Target, a UDP N-acetylglucosamine O-acyltransferase C-terminal domain-containing protein from Bacteroidota (possibly a single domain of it): MNLAGHITIDDYAILGGLTAVHQFVQIGRHVMVGGGSLVMKDVPHYVKAARNPLSYEGVNSIGLRRRGFTQEQINNIHEIYRYLFIKNSNISQGLKMVQAELPDTAEKDEIVQFIMASQRGIMKGYHSTIS

Starting design, a 73-residue minibinder: DDDDEKKKERAKRIIRILKRIMYIILKIYEAAENIVEALGGKAKLAQRLKRILQKIYMALQKIKAKYKEIADQ

The two are predicted to dock like this:
């Protein structure tokens, strides 16, 4: 049965109304899922997700600022997801490059850990071509 | 003092070694994922390898975090 209303899965995650979540899906902290979504895949920390199929819509910058994250922290998170969803051929290559090239932060460690632990796989990282 | 600075420098060296190992683990994880994509359901051994690599990576990440505390003091 699809779930209606807000569902809190990890700290500060917000699920819009009429969102359905598949069994065993993991939803990370500070996530915002748009209303009317069908969540079939895991949603990593700090992201906005919407559309069908559920896709990356950017970092939840507004929620993070409200919760005391600095602009530098948010920029670092944004760069991590650029590596994972845009710059590299796939998430596995992105993980490797994030470890090699981006600064060590608690947010990076949490994101990498979440992705490696995922059983159902990570939601799509669809984005418009950046030019 | 000098003892504290030597302790911090040793911790930084250990962190660099851990990061090299963690990178190698992610390279092997990438290879395992490629096998899973190519073979689908026939890739049970590659799936098990991914889970083992995940556990090892997480253990190393915890160890690295402890040394980071020492290095940052």
């Amino acid at each position: 049965m699809n779930l209606a209303g807000h569902i809190t899965i990890d700290d500060y995650a917000i699920l819009g109304g009429l969102t359905a979540v598949h069994q065993f899906v993991q939803i990370g902290r500070h996530v915002m899922v748009g209303g009317g979504s069908l969540v079939m895949k895991d949603v990593p920390h700090y992201v906005k997700a919407a559309r069908n199929p559920l896709s990356y819509e950017g970092v939840n910058s507004i929620g993070l600022r409200r919760r005391g994250f600095t602009q530098e922290q948010i920029n670092n998170i944004h760069e991590i997801y650029r590596y994972l969803f845009i710059k590299n051929s796939n998430i596995s290559q992105g993980l490797k490059m994030v470890q090699a090239e981006l600064p060590d932060t608690a947010e990076k460690d949490e994101i990498v850990q979440f992705i490696m632990a995922s059983q159902r796989g990570i939601m799509k990282g669809y984005h418009s071509t950046i030019s | 003092d000098d003892d504290d600075e030597k302790k911090k420098e040793r911790a930084k060296r250990i962190i660099r070694i851990l990061k090299r190992i963690m990178y190698i683990i992610l390279k092997i994880y990438e290879a395992a994922e490629n096998i899973v994509e190519a073979l689908g359901g026939k890739a049970k051994l590659a799936q098990r390898l991914k889970r083992i690599l995940q556990k090892i990576y997480m253990a190393l990440q915890k160890i690295k975090a402890k040394y980071k505390e020492i290095a940052d003091q």

The site was a mostly helical face of the target, with hydrophobic surface at Leu95, Val112, Met116 and Ala117, polar residues including Ser92, Gln99 and Gln113, and charges at Lys96, Asp104, Lys108 and Asp109. The binder covered it with two helices, the first contacting it from Lys19 to Glu33 and the second from Arg51 to Lys64. All structures and effects on binding described here came from computer prediction, not from experiments.

## Round 1

Y29A/K64A scored far below the starting design. The binder's Tyr29 had rested against the target's Leu95 and Met116, while Lys64 had formed a salt bridge with the target's Asp104. With both trimmed to alanine, no reliable binding pose emerged. The loss of hydrophobic cover, of the charge pair, or of both could have been responsible.

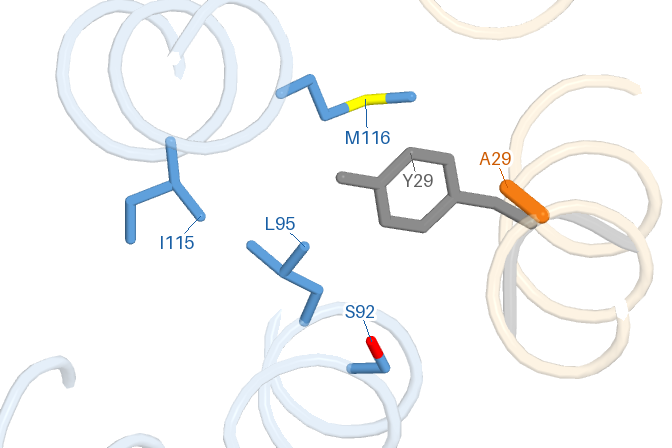
Y29A, laid onto the earlier pose near Ser92, Leu95, Ile115 and Met116, with the old side chain gray, the new one orange and target residues blue. The close-ups each come from a single predicted structure, whose polar contacts are dashed; a bond that most other predictions lack is treated as absent in the text.

## Round 2

With Q54E, the modelled interface deteriorated sharply. Gln54, on the binder's second helix, had lain against the target's Met116 and Ala117, and the variant could not be placed with confidence. Glutamate is nearly the same shape as glutamine, so the likely problem was a negative charge pressed against a nonpolar patch.

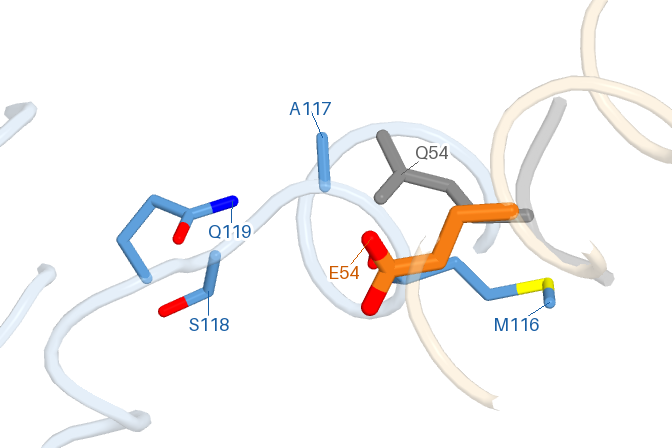
Q54E beside the target's Met116, Ala117, Ser118 and Gln119.

## Round 3

K19R left predicted binding essentially unchanged. On the first helix, arginine made the same salt bridge to the target's Asp104 that lysine had made, so the two cations appeared interchangeable in this setting. The starting design remained the current lead.

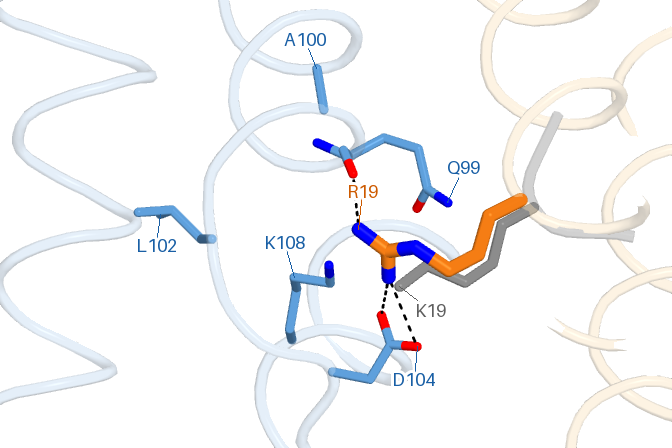
K19R with the target's Gln99, Ala100, Leu102, Asp104 and Lys108.

## Round 4

L26I/K27M scored level with the current lead and was not kept. The binder's Leu26 had touched the target's Leu95, Lys96, Gln99 and Met116; isoleucine, which branches closer to the backbone, no longer reached Met116. Met27 leaned on Lys96 as Lys27 had. On the second helix, Gln61 lost its contact with the target's Asp109, and Lys64 its salt bridge to Asp104. The contacts did not explain why these losses cost so little.

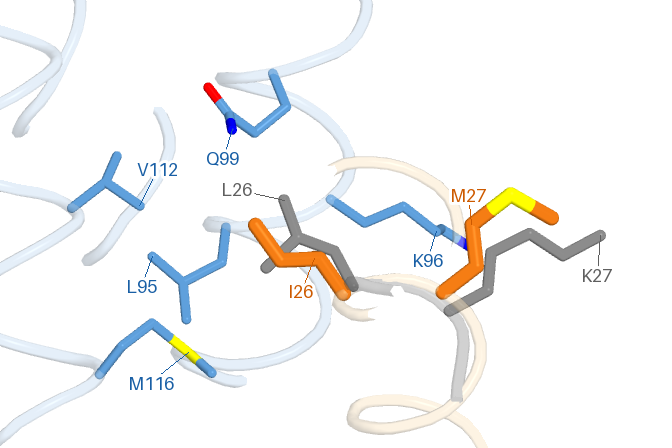
L26I/K27M against the target's Leu95, Lys96, Gln99, Val112 and Met116.

## Round 5

K19E was predicted to weaken binding. It put an acid where the binder's lysine had paired with the target's Asp104, and the pose became uncertain. An attraction had presumably turned into a repulsion, which fitted the earlier tolerance of arginine here.

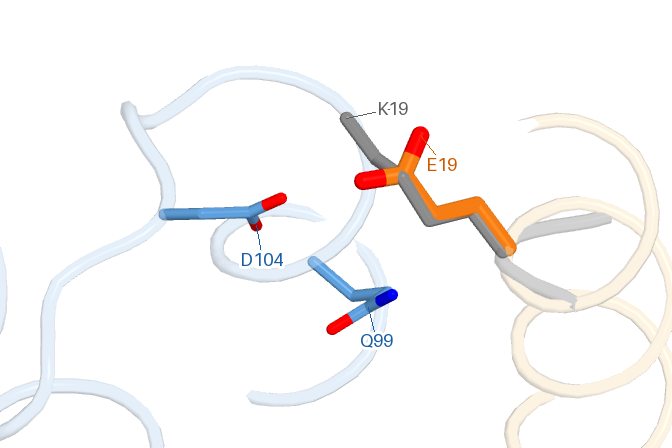
K19E, laid onto the earlier pose, with the target's Gln99 and Asp104.

## Round 6

D1S/K50M scored far below the current lead. Neither Asp1, at the binder's N-terminus, nor Lys50, on its second helix, had been in steady contact with the target, yet the variant had no dependable pose. The interface contacts offered no explanation.

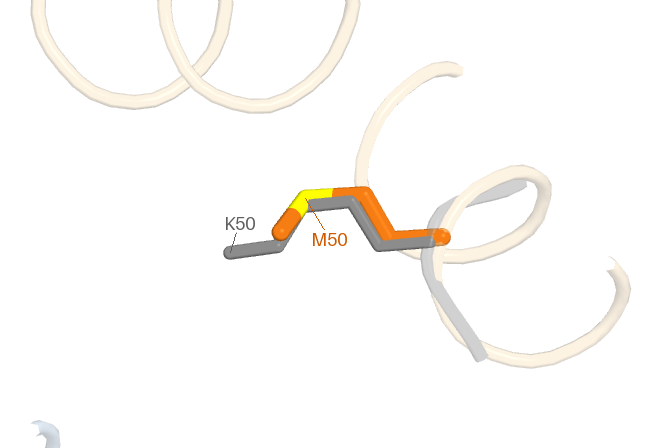
K50M, laid onto the earlier pose, with no target residue close enough to be drawn.

## Round 7

The modelled interface deteriorated greatly with L26Q/Q54R. The binder's Leu26 had sat centrally among the target's Leu95, Lys96, Gln99 and Met116, and Gln54 had covered Met116 and Ala117. No convincing complex was predicted for the variant. A polar amide and a bulky cation may both have suited this largely hydrophobic surface poorly, though their effects could not be separated.

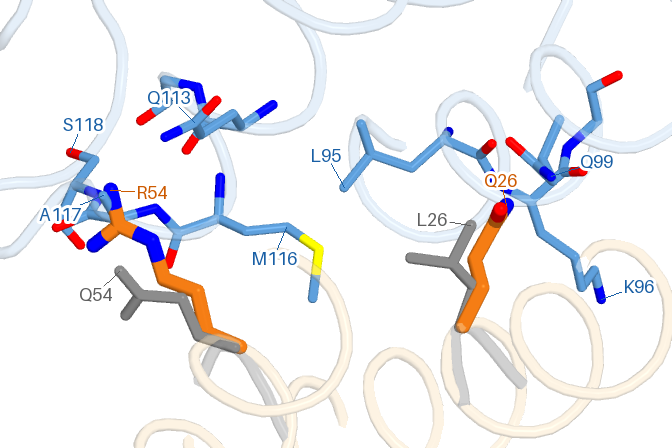
L26Q/Q54R, laid onto the earlier pose, among target residues including Leu95, Lys96, Gln99, Met116 and Ala117.

## Round 8

Y29F/K64R was predicted to strengthen binding and became the current lead. Phe29, lacking the tyrosine hydroxyl, stayed on the target's Met116 but no longer touched Leu95. Where Lys64 had paired only with the target's Asp104, Arg64 lay against that residue and formed salt bridges with both Asp104 and Asp109.

Elsewhere, the binder's Lys19 gained a backbone hydrogen bond to the target's Gln99, while Tyr57 lost its hydrogen bond to that residue. Arginine's broad guanidinium group is well suited to spanning neighbouring acids, a plausible source of the gain, but neither mutation was tried alone.

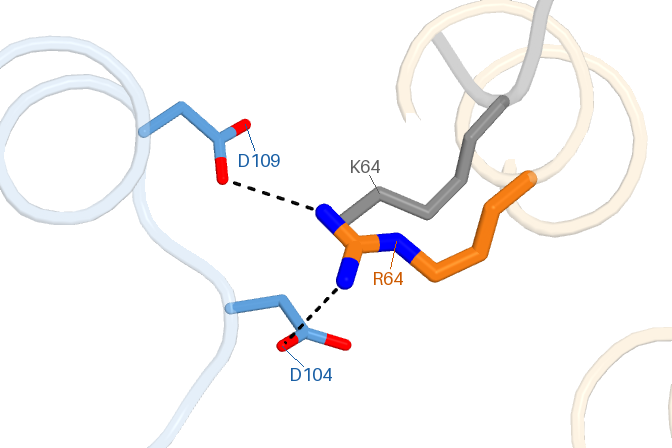
K64R with the target's Asp104 and Asp109.

## Round 9

Y23Q/E30Q scored well below the new lead, by a large margin. The binder's Tyr23 had covered the target's Lys96 and Ala100, and Glu30 had touched Ser92 and formed a salt bridge with Lys96. The variant's placement was unreliable. Removing a ring and a negative charge together stripped away complementary ways of holding Lys96, along its hydrocarbon stem and at its charged tip, and either may have mattered.

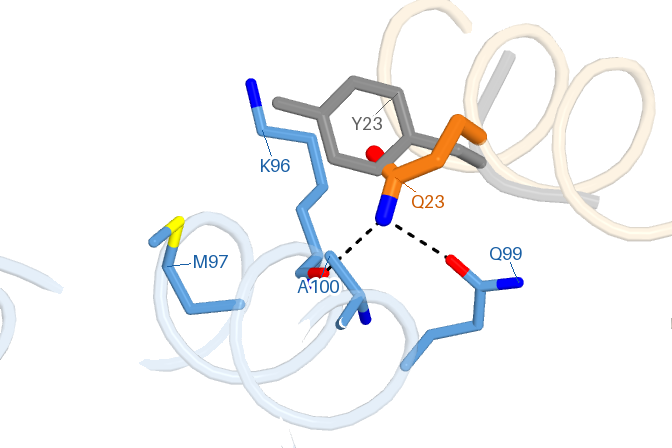
Y23Q near the target's Lys96, Met97, Gln99 and Ala100.

## Round 10

K19R, now made on top of Y29F/K64R, improved the modelled interface and was carried forward. Arg19 kept the salt bridge to the target's Asp104 and hydrogen-bonded to the backbone of Gln99, although it also came near the like-charged Lys108. The binder's Met22 settled against Gln99, and Tyr57 regained its hydrogen bond there.

The same mutation had been neutral in round 3, so its value evidently depended on the rest of the binder. The intervening changes may have positioned the helix so that arginine could engage more of the surface around Gln99.

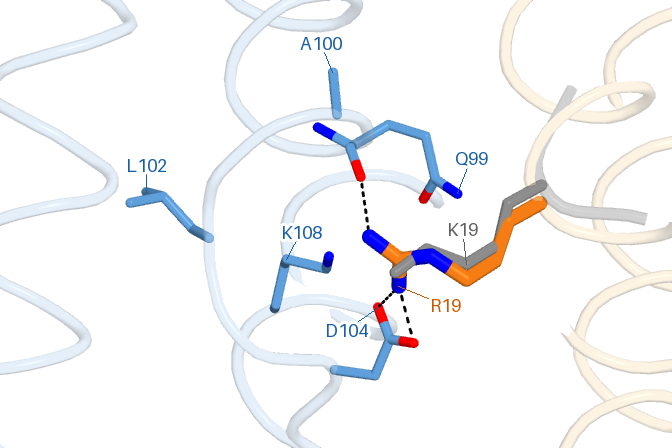
K19R with the target's Gln99, Ala100, Leu102, Asp104 and Lys108.

## Round 11

A large drop in predicted binding followed R19F. Phenylalanine could supply neither the salt bridge to the target's Asp104 nor the hydrogen bond to the Gln99 backbone, and no trustworthy pose was found. Together with the lysine and glutamate results, this suggested that binder position 19 needed a positive charge rather than bulk alone.

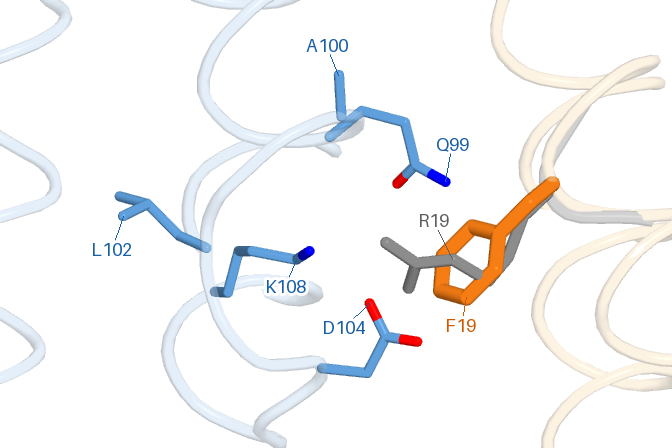
R19F, laid onto the earlier pose, with the target's Gln99, Ala100, Leu102, Asp104 and Lys108.

## Round 12

E30D scored below the current lead. Like Glu30, the binder's Asp30 touched the target's Ser92 and Lys96 and kept the salt bridge to Lys96; it even added a hydrogen bond to Ser92. The contacts therefore did not account for the decline. Aspartate's shorter reach or lower helix propensity may have contributed.

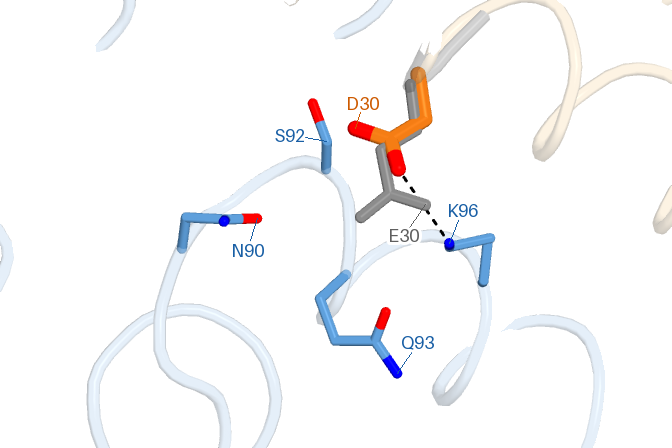
E30D beside the target's Asn90, Ser92, Gln93 and Lys96.

## Round 13

Y57W/R64Y was predicted to weaken binding severely. The binder's Tyr57 had served a double role, with its ring on the target's Val112 and Met116 and a hydrogen bond to Gln99, while Arg64 had bridged Asp104 and Asp109. The variant yielded no credible pose. Tryptophan is larger and lacks the hydroxyl, and tyrosine at 64 has no positive charge, so either could have disrupted the fit.

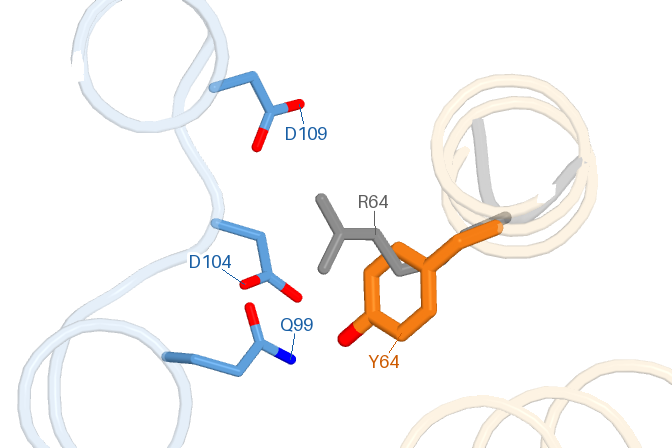
R64Y, laid onto the earlier pose, with the target's Gln99, Asp104 and Asp109.

## Round 14

With E30R/L53V, the modelled interface again deteriorated sharply. The binder's Glu30 had paired with the target's Lys96, whereas Leu53 had only grazed Met116. The new complex could not be modelled with confidence. Repulsion between Arg30 and Lys96 was the more obvious suspect, but valine is a poor helix former and may have shared the blame.

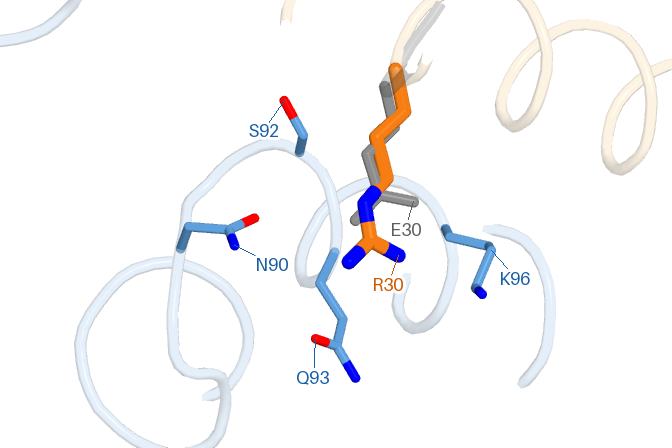
E30R near the target's Asn90, Ser92, Gln93 and Lys96.

## Round 15

Q54L/Q61T scored above the current lead and replaced it. Leu54 kept the contacts Gln54 had made with the target's Met116 and Ala117 and also reached Gln113. The smaller Thr61 still touched the target's Asp109 and hydrogen-bonded to Gln113, but gave up Gln61's hydrogen bond to Asp109 and its packing against Gln113.

A hydrophobic residue at 54 made chemical sense on this patch, and agreed with the poor showing of both variants carrying a charge there. Still, the gain could be credited only to the pair.

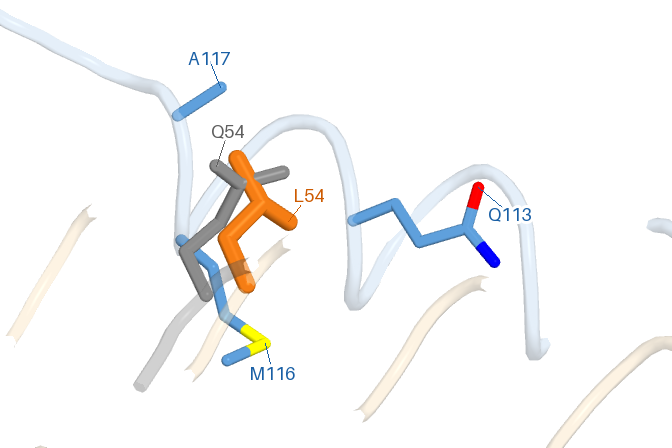
Q54L against the target's Gln113, Met116 and Ala117.

## Round 16

M22Y/R64Y fell far below the current lead. Tyr22 rested on the target's Gln99, as Met22 had. Tyr64 touched and hydrogen-bonded to the target's Asp104, but the salt bridges to Asp104 and Asp109 were gone. The binder's Arg19 also lost its hydrogen bonds to the backbone of Gln99 and Ala100.

Phe29 picked up contact with the target's Leu95, Tyr57 with Gln99, and Arg19 no longer sat close to Lys108, but none of this compensated. Losing the charge at 64 was a likely cause, though crowding by Tyr22 could not be excluded.

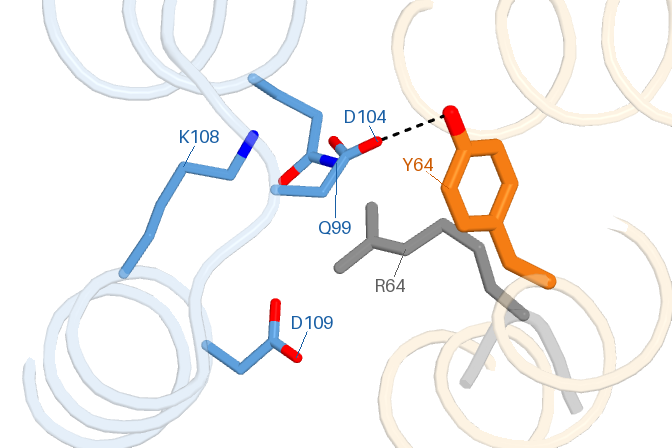
R64Y with the target's Gln99, Asp104, Lys108 and Asp109.

## Round 17

K27M/E33Q made no appreciable difference to predicted binding and was not adopted. Met27 lay against the target's Lys96 just as lysine had, echoing round 4. Gln33 only brushed the target's Ser92, to which Glu33 had hydrogen-bonded, and the binder's Arg19 gained a backbone hydrogen bond to Gln99. Neither the charge at 27 nor the bond from 33 appeared essential.

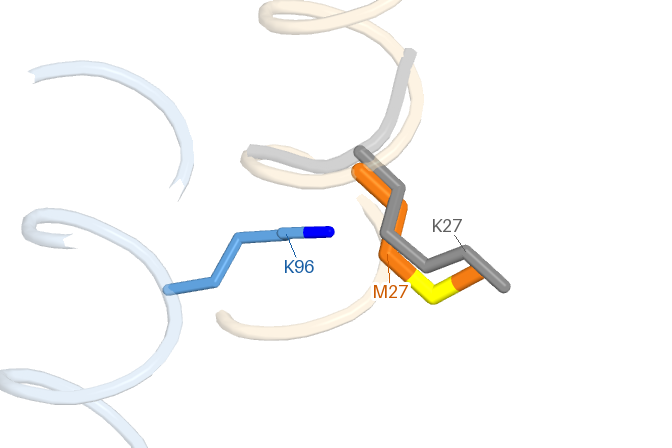
K27M beside the target's Lys96.

## The final design

The best design was the lead from round 15, carrying K19R/Y29F/Q54L/Q61T/K64R. It scored far above the start, with a confidently predicted interface.

Final sequence: DDDDEKKKERAKRIIRILRRIMYIILKIFEAAENIVEALGGKAKLAQRLKRILLKIYMALTKIRAKYKEIADQ

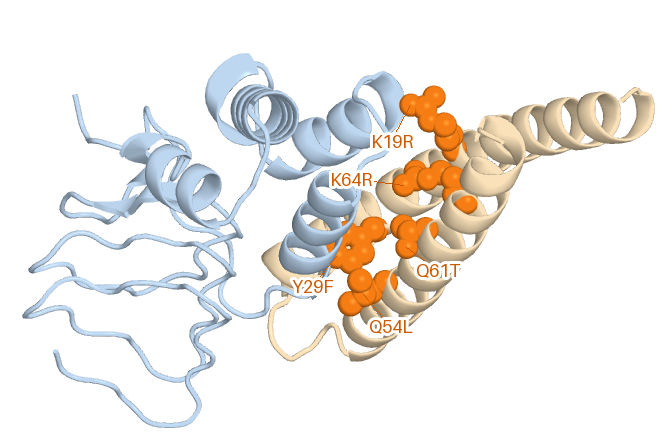
The final complex, with the target pale blue, the binder pale orange and side chains that differ from the start as orange spheres.

## What the target wants

The predictions favored a hydrophobic centre flanked by matched charges. In the centre, the binder's Leu26, Phe29, Leu54 and Tyr57 converged on the target's Met116, with Tyr57 also hydrogen-bonding to Gln99. At one end, arginines at binder positions 19 and 64 engaged the target's Asp104, with Arg64 also reaching Asp109 and Thr61 hydrogen-bonding to Gln113 nearby. At the other, the binder's Tyr23 and Glu30 held the target's Lys96. Positions 27 and 33 looked more permissive.

Single mutations argued against glutamate or phenylalanine at 19, glutamate at 54 and the shorter aspartate at 30. Paired mutations, less conclusively, argued against removing the positive charge at 64 or the negative charge at 30, making 26 polar, losing the rings at 23 or 29, and enlarging 57.